Side-chain swaps in a nanobody designed against a Sphingomonas DUF4019 protein

The target was a DUF4019 domain-containing protein from an unclassified Sphingomonas.

Target sequence: MRGWAMAKWAAMFGALALAGCSACEDVPLANKAIDRFHAALNAGQFDPIYAGSAKDMKETTPQPRLVALLAAVHRKLGTFRSGASVGWNDNINPAGHFITINYQAKYEHGPAAENFVYRIDDGHAVLAGYHVNADALILG

Starting nanobody, numbered sequentially along the chain: QVQLQESGGGLVQAGGSLRLSCAASGSTASSNFMTWYRQAPGKQREWVATMFPSGPPNYASSVEGRFTLSRDNAKNTVYLQMNSLKPEDTAVYYCNLIKDGKSYWGQGTQVTVSS

A model of the two together, with the target as the first chain:
Amino acid sequence: MRGWAMAKWAAMFGALALAGCSACEDVPLANKAIDRFHAALNAGQFDPIYAGSAKDMKETTPQPRLVALLAAVHRKLGTFRSGASVGWNDNINPAGHFITINYQAKYEHGPAAENFVYRIDDGHAVLAGYHVNADALILG
Amino acid sequence: QVQLQESGGGLVQAGGSLRLSCAASGSTASSNFMTWYRQAPGKQREWVATMFPSGPPNYASSVEGRFTLSRDNAKNTVYLQMNSLKPEDTAVYYCNLIKDGKSYWGQGTQVTVSS
Repeated sequence: MRGWAMAKWAAMFGALALAGCSACEDVPLANKAIDRFHAALNAGQFDPIYAGSAKDMKETTPQPRLVALLAAVHRKLGTFRSGASVGWNDNINPAGHFITINYQAKYEHGPAAENFVYRIDDGHAVLAGYHVNADALILG
Repeated sequence: QVQLQESGGGLVQAGGSLRLSCAASGSTASSNFMTWYRQAPGKQREWVATMFPSGPPNYASSVEGRFTLSRDNAKNTVYLQMNSLKPEDTAVYYCNLIKDGKSYWGQGTQVTVSS
């Protein structure tokens, strides 16, 4: 058995969120956008998801391709029930201000690992990328 | 029983304006997705705009900047304000409501834009 003495240090790092206000505002904005995404997904509103996406997504992903993916998620995974962000990365570069969210979702027909990329634009999180992995998408 | 009644269609000259109404009964419009579609003769039904339960509406690129969705919660009604109308906007406009995964449709209202 591997003896990892890791318990002592876990309590000290929780208070070191020194990102100023950037991460404090960006993660909540992204989480709100993810809630809106899942609500639209559950309602079968795929075109509105695409129409509301950033130019970054529209330049790399044709509308029929994203709509087909979202339809497959809706059909094969069923209703989104709950989920949580399990990691994030905030990146500001010459292309823009982006936050990537790693998201663990629970759907009616099984779990899914979702990855969201949001462009932060004037206090709004705008969908710039979406990926999903789930056994139900493969096995069905 | 959810029912939708569209109104406000008619004949208008290019550059003109119309306001469509979709009155809902049997369900609360503000808690559900409300969507406008249109279908021109000989064409497939086209998504126009969606009013989300919360947050701003989204519009098809062909109408963005010209059409505006709004909601009157007291009247349980969604409006589509259509400005700067063009002949290519000529279609039957349908209101749609999504409740518990089920679609409900109105009978449609004709919009005709003359050049």

All structures, and all judgments of whether a change raised, lowered or preserved binding, were computed rather than measured.

The first variant made two swaps in the binder's CDR2 loop, Ser54Asp and Pro57Val. Ser54 had formed a backbone hydrogen bond with target Arg36, while Pro57 had no steady contact. Predicted affinity rose sharply, and this variant became the baseline, the design to beat. Asp54 formed a salt bridge with Arg36, Val57 stayed off the target, and binder Pro56 lost its backbone bond to Arg36. Pairing opposite charges was the likeliest benefit, although neither swap was tried alone.

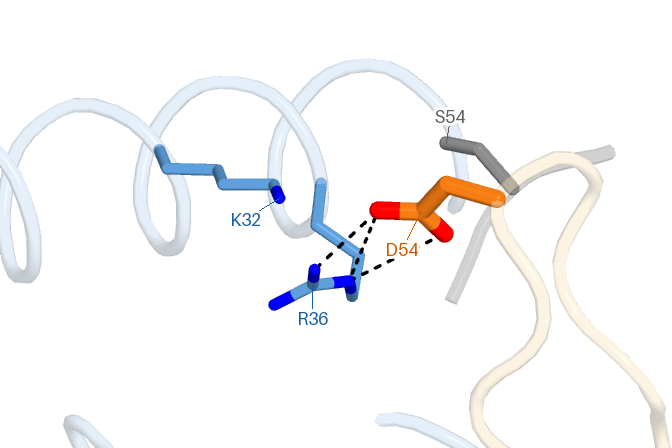
Ser54Asp near target Lys32 and Arg36, with the old side chain in gray, the new one in orange and target residues in blue. Only one of the repeated predictions is pictured each time, with dashes for its possible hydrogen bonds; some don't hold up in repeat predictions, and the text doesn't count them.

Thr50Ile and Asn58Leu followed, also in CDR2. Thr50 had hydrogen-bonded to target Gln45, Asn58 to the backbone of target Pro48, and both had rested against that proline. The model suggested lower affinity than before. Ile50 touched Gln45 and Pro48, and Leu58 touched Pro48 and target Gly52, but neither side chain could hydrogen-bond. A new bond from binder Tyr37 to Gln45 apparently did not compensate.

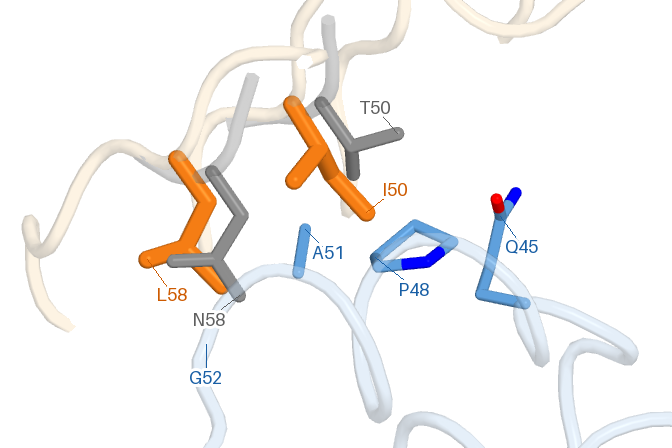
Thr50Ile and Asn58Leu beside target Gln45, Pro48, Ala51 and Gly52.

Phe52Glu with Asp54Gly changed a ring that lay against target Arg36, Ala40 and Pro48, along with the salt-bridging aspartate. This binder was predicted to be on par with the baseline, which was retained. Glu52 took over the salt bridge to Arg36, and Gly54 made no steady contact. The arginine seemed able to accept an acidic partner from either position.

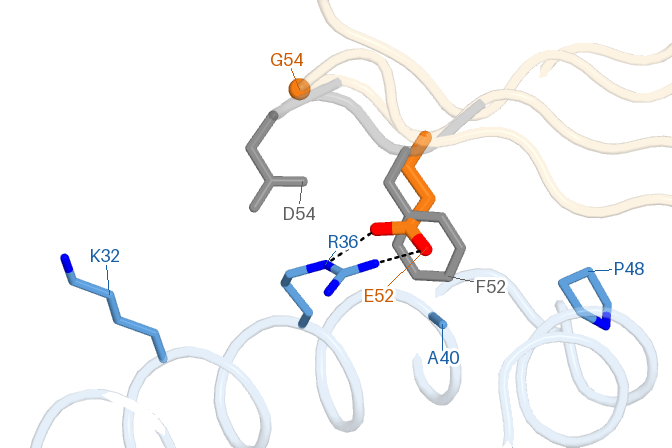
Phe52Glu and Asp54Gly with target Lys32, Arg36, Ala40 and Pro48.

Another variant combined Phe33Tyr, Phe52Gln, Asn58Ser and Ile98Trp. In CDR1, Phe33 had covered target Ala39, Ala40, Ala43 and Gln45, and in CDR3, Ile98 had met the last two. Phe52 and Asn58 had both touched target Pro48. By the model's reckoning, this was a far weaker binder. It could not be placed reliably on the target, so its contacts were unknown and no single swap could be blamed.

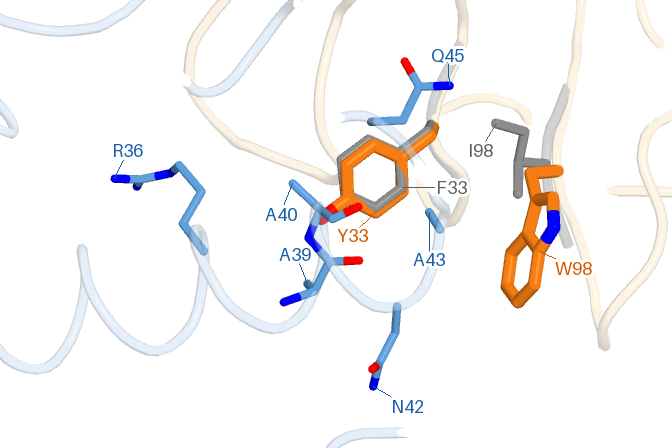
Phe33Tyr and Ile98Trp laid onto the earlier design's pose, near target Ala39, Ala40, Ala43 and Gln45.

Phe52Trp enlarged the ring beside target Arg36, Ala40 and Pro48, while Ser103Gln changed a CDR3 residue with no steady contact. With these in place, the nanobody was predicted to bind better, and both were carried forward. Trp52 lay against Arg36 and Ala40, Gln103 made no steady contact, and binder Asn58 lost its hydrogen bond to Pro48. A broader aromatic face may have suited the arginine's flat, charged end, though the contacts alone did not explain the gain.

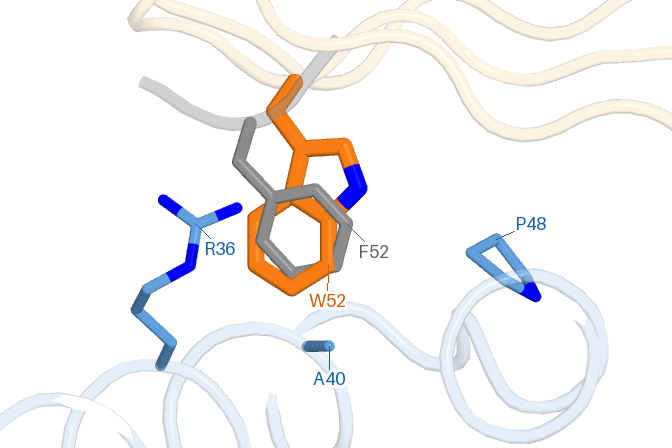
Phe52Trp beside target Arg36, Ala40 and Pro48.

Phe33Leu and Trp52Tyr shrank the residue covering the target's three alanines and Gln45, and the one against its Arg36 and Ala40. The prediction was a loss of affinity. Tyr52 kept both partners, but Leu33 only grazed the patch that phenylalanine had covered. Alanines offer a low, nonpolar surface, and leucine perhaps reached it poorly in this setting.

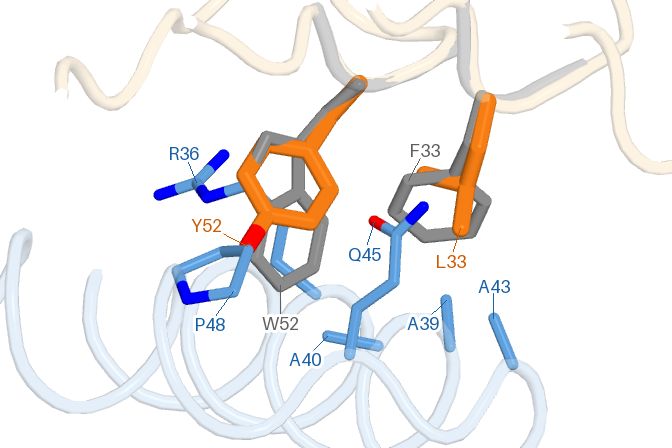
Phe33Leu and Trp52Tyr, with the old binder laid onto the new pose, near target Arg36, Ala39, Ala40, Ala43 and Gln45.

Asp54Glu lengthened the acid paired with target Arg36, and Asn58Trp put a large ring where asparagine had touched target Pro48. The model left affinity far below the baseline's and gave no dependable pose. Since the charge was preserved, crowding by tryptophan was a reasonable suspicion, but glutamate's extra length could also have mattered.

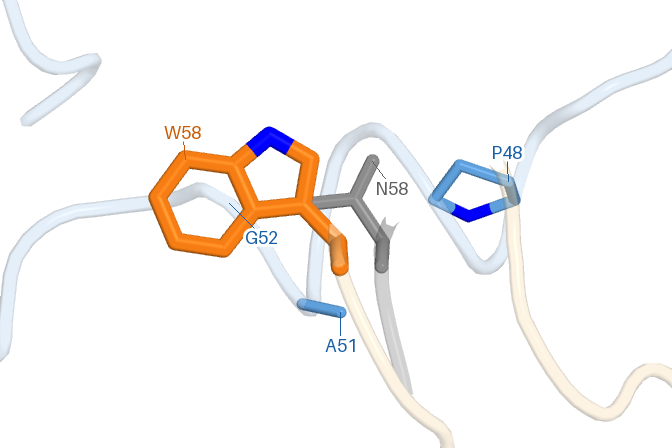
Asn58Trp near target Pro48, Ala51 and Gly52.

Thr50Ser and Asn58Gln changed two residues resting on target Pro48, with Thr50 also bonded to target Gln45. The resulting binder was expected to be much looser, and its placement was uncertain. Serine kept a hydroxyl but lacked threonine's methyl, while glutamine carried its amide farther out. Either might have disturbed a close fit around the proline.

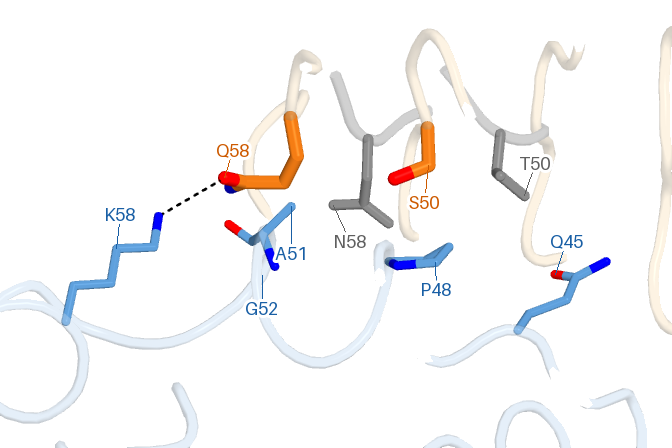
Thr50Ser and Asn58Gln with target Gln45, Pro48, Ala51, Gly52 and Lys58.

Phe33Trp enlarged the ring over the target's alanine patch, and Tyr59Leu replaced a CDR2 residue that only brushed target Ala51. The model rated this variant a far weaker binder and found no convincing pose. As with the earlier tyrosine, position 33 may have lacked room for anything larger than phenylalanine, though both larger rings came with other swaps.

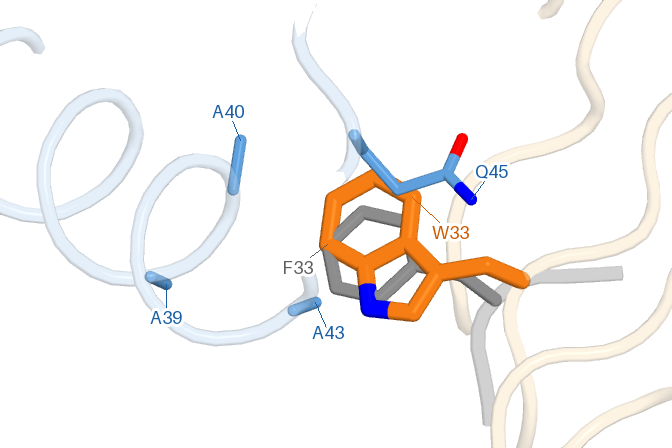
Phe33Trp over target Ala39, Ala40, Ala43 and Gln45.

Phe33Leu and Trp52Tyr then returned, joined by Asn58Met and Ile98Thr. The two old rings had covered the target's alanines, Gln45 and Arg36, while Asn58 had touched target Pro48 and Ile98 target Ala43. This combination was expected to bind better, and all four swaps entered the baseline.

Leu33 met Ala39, Tyr52 kept Arg36 and Ala40, and Met58 spanned Pro48 and target Gly52. Thr98 retained Ala43 and added a hydrogen bond to Gln45. Elsewhere on the binder, Gln103 bonded to the backbone of Ala43, Thr35 settled against Gln45, and Pro56 against Arg36. Because the first two swaps had lowered predicted affinity by themselves, Met58 and Thr98 as a pair made the difference, probably through flexible nonpolar packing and an added polar partner for Gln45.

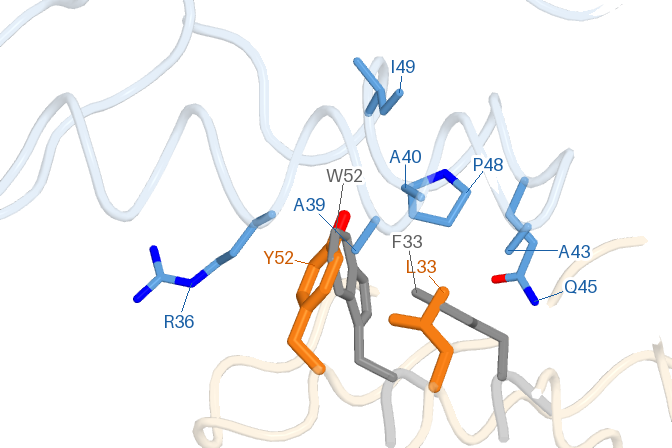
Phe33Leu and Trp52Tyr near target Arg36, Ala39, Ala40, Ala43, Gln45 and Pro48.

Leu33Ile and Pro56Met altered residues touching target Ala39 and Arg36, respectively. Predicted affinity fell steeply. Both replacements kept those partners, while binder Met58 lost target Pro48 and binder Tyr37 gained a hydrogen bond to target Gln45. These modest shifts hardly explained so large a drop. Isoleucine's branching near the backbone, or the loss of proline's rigidity, might have changed the fit.

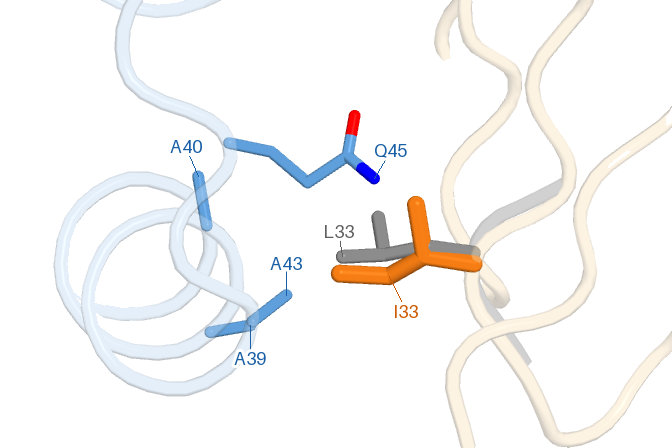
Leu33Ile beside target Ala39, Ala40, Ala43 and Gln45.

Asp54Trp replaced the acid paired with target Arg36, and Gly101Tyr added a ring at a CDR3 position that had skimmed target Asn42. The model suggested much lower affinity and could not settle on a pose. Losing the charge pair was one likely cost, and either bulky newcomer might have added strain.

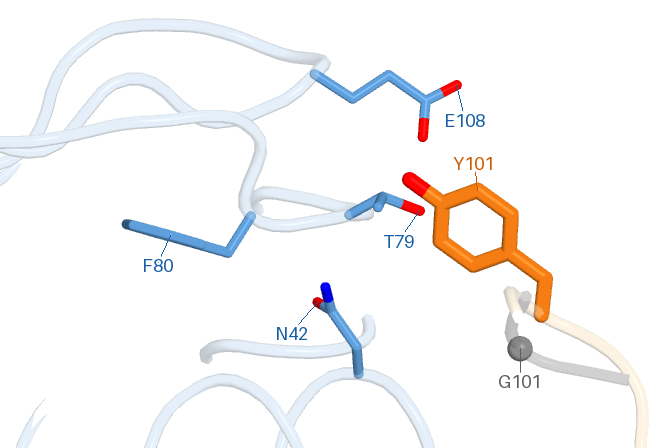
Gly101Tyr laid onto the earlier design's pose, near target Asn42, Thr79, Phe80 and Glu108.

Tyr52Phe removed the hydroxyl from the ring against target Arg36 and Ala40, and Pro56Asp replaced another neighbor of Arg36. This binder was computed to be far looser than the baseline, with no trustworthy placement. Phenylalanine had served in earlier designs, so suspicion leaned toward losing the proline, which may have held CDR2 in shape. An extra acid near the arginine was evidently no guarantee of improvement.

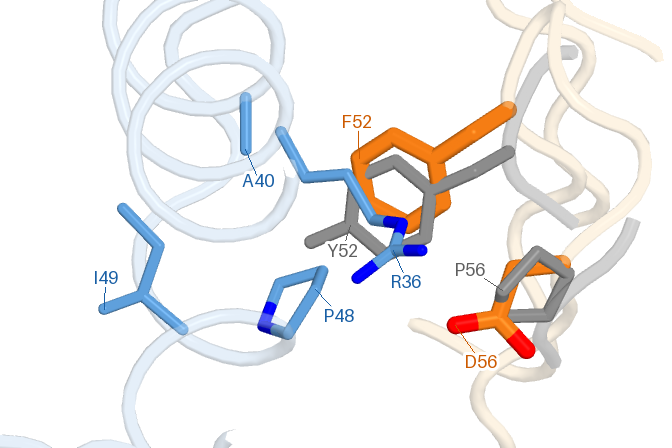
Tyr52Phe and Pro56Asp with target Arg36, Ala40, Pro48 and Ile49.

Thr35Ile and Asp54Gly changed a CDR1 residue hydrogen-bonded to target Gln45 and the partner of target Arg36. By the model's estimate, binding was much weaker, and the pose was unresolved. Gly54 had been tolerated when Glu52 supplied a replacement acid, but here nothing did. Isoleucine also lacked threonine's hydroxyl, so two polar anchors were probably lost together.

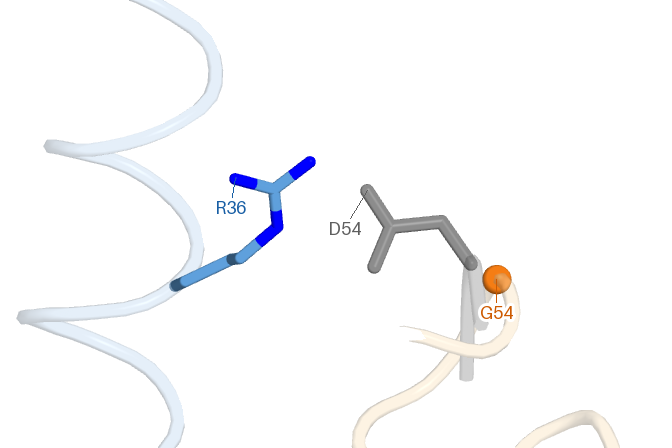
Asp54Gly laid onto the earlier design's pose, beside target Arg36.

Pro56Tyr replaced the proline against target Arg36, while Thr98Ile reverted the residue that touched target Ala43 and bonded to target Gln45. With these swaps, the nanobody was predicted to bind far worse, and no reliable complex emerged. Isoleucine could not make that hydrogen bond, but earlier baselines had accommodated it. The result again fitted a structural role for Pro56, without proving one.

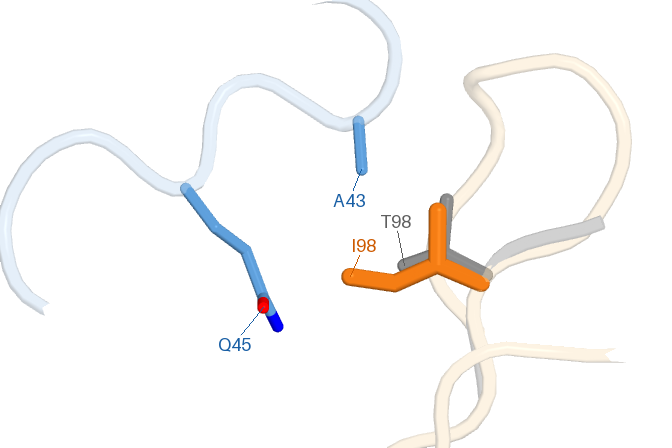
Thr98Ile near target Ala43 and Gln45.

Met34Arg in CDR1 and Lys99Pro in CDR3 changed two residues with no steady target contact. Affinity was predicted to rise, and the pair joined the baseline. Neither new residue made a steady contact either, but binder Leu33 gained target Ala40 and binder Asn96 formed a hydrogen bond to target Gln45. The effect was presumably indirect, perhaps a repositioning of neighboring residues or a stiffening of CDR3 by proline.

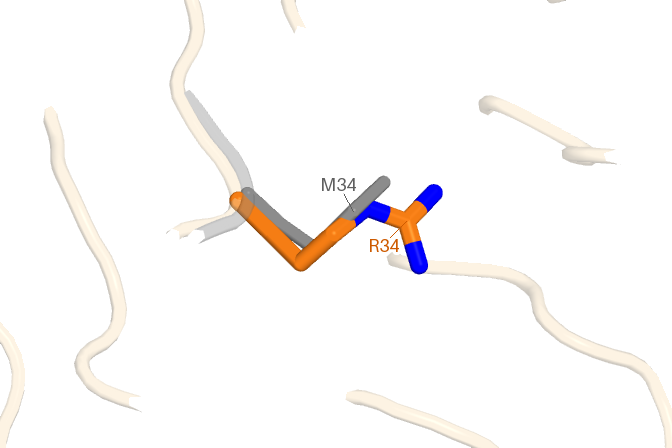
Met34Arg, with no target residue close enough to be drawn.

Thr50Gln and Asp54Gln placed amides where threonine had met target Gln45 and Pro48 and aspartate had paired with target Arg36. The model put affinity far lower than before and offered no credible pose. Glutamine could hydrogen-bond, but it lacked the charge for a salt bridge at 54 and may have been too long at 50.

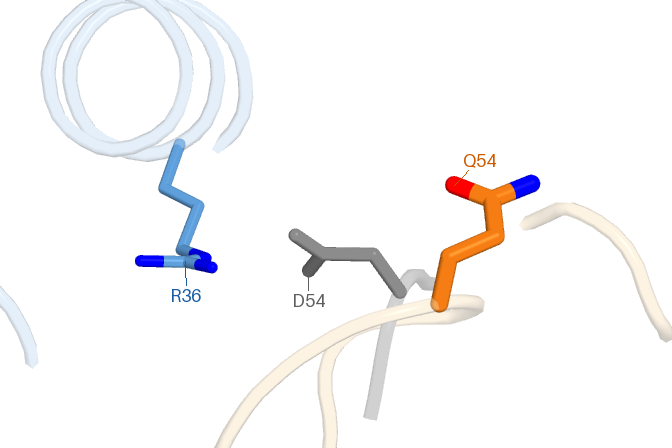
Asp54Gln laid onto the earlier design's pose, beside target Arg36.

Leu33Asn, Thr35Val, Thr50Ser and Asp54Asn came together. Leu33 had touched target Ala39, Ala40 and Gln45, both threonines had bonded to Gln45, and Asp54 had paired with target Arg36. The binder was predicted to be much looser, and the model could not position it with confidence. Sizes changed little, but the swaps put a polar group on the alanines and removed a hydroxyl, a methyl and a charge. Their separate costs could not be untangled.

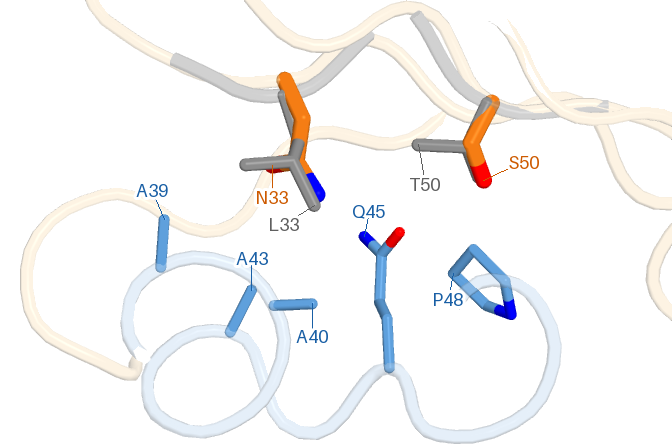
Leu33Asn and Thr50Ser laid onto the earlier design's pose, near target Ala39, Ala40, Ala43, Gln45 and Pro48.

The best design overall was the baseline reached with Met34Arg and Lys99Pro. It also carried Phe33Leu, Phe52Tyr, Ser54Asp, Pro57Val, Asn58Met, Ile98Thr and Ser103Gln. Its interface was modelled with confidence, and it was predicted to bind far better than the starting nanobody.

Final sequence: QVQLQESGGGLVQAGGSLRLSCAASGSTASSNLRTWYRQAPGKQREWVATMYPDGPVMYASSVEGRFTLSRDNAKNTVYLQMNSLKPEDTAVYYCNLTPDGKQYWGQGTQVTVSS

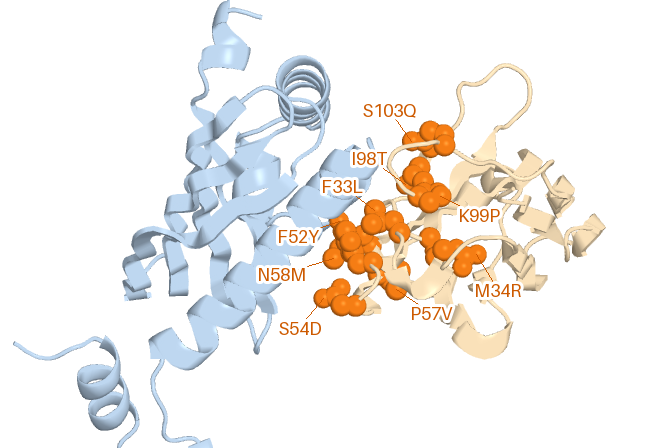
The whole final complex, with the target in pale blue, the binder in pale orange and side chains that differ from the start as orange spheres.

Against this mostly helical site, the predictions favored an acidic partner for target Arg36, supplied by binder Asp54, with an aromatic ring at 52 and proline at 56 alongside. For target Gln45, they favored small hydrogen-bonding side chains, namely binder Thr35, Thr50 and Asn96. Binder Thr98 rested on target Ala43, although its bond to Gln45 was absent from the final model, and binder Gln103 bonded to that alanine's backbone.

The nonpolar surfaces favored a well-matched fit. Binder Leu33 covered target Ala39 and Ala40, but was favored only in company with Met58 and Thr98. Met58 lay across target Pro48 and Gly52, and the unchanged framework residue Trp47 covered target Asp47, Pro48 and Ala51.

The predictions argued against removing the acid without a replacement, changing Thr35, Thr50 or Pro56, and putting rings larger than phenylalanine at 33 or tryptophan at 58. Since every variant combined swaps, these preferences were best supported for combinations and remained inferences for any single position.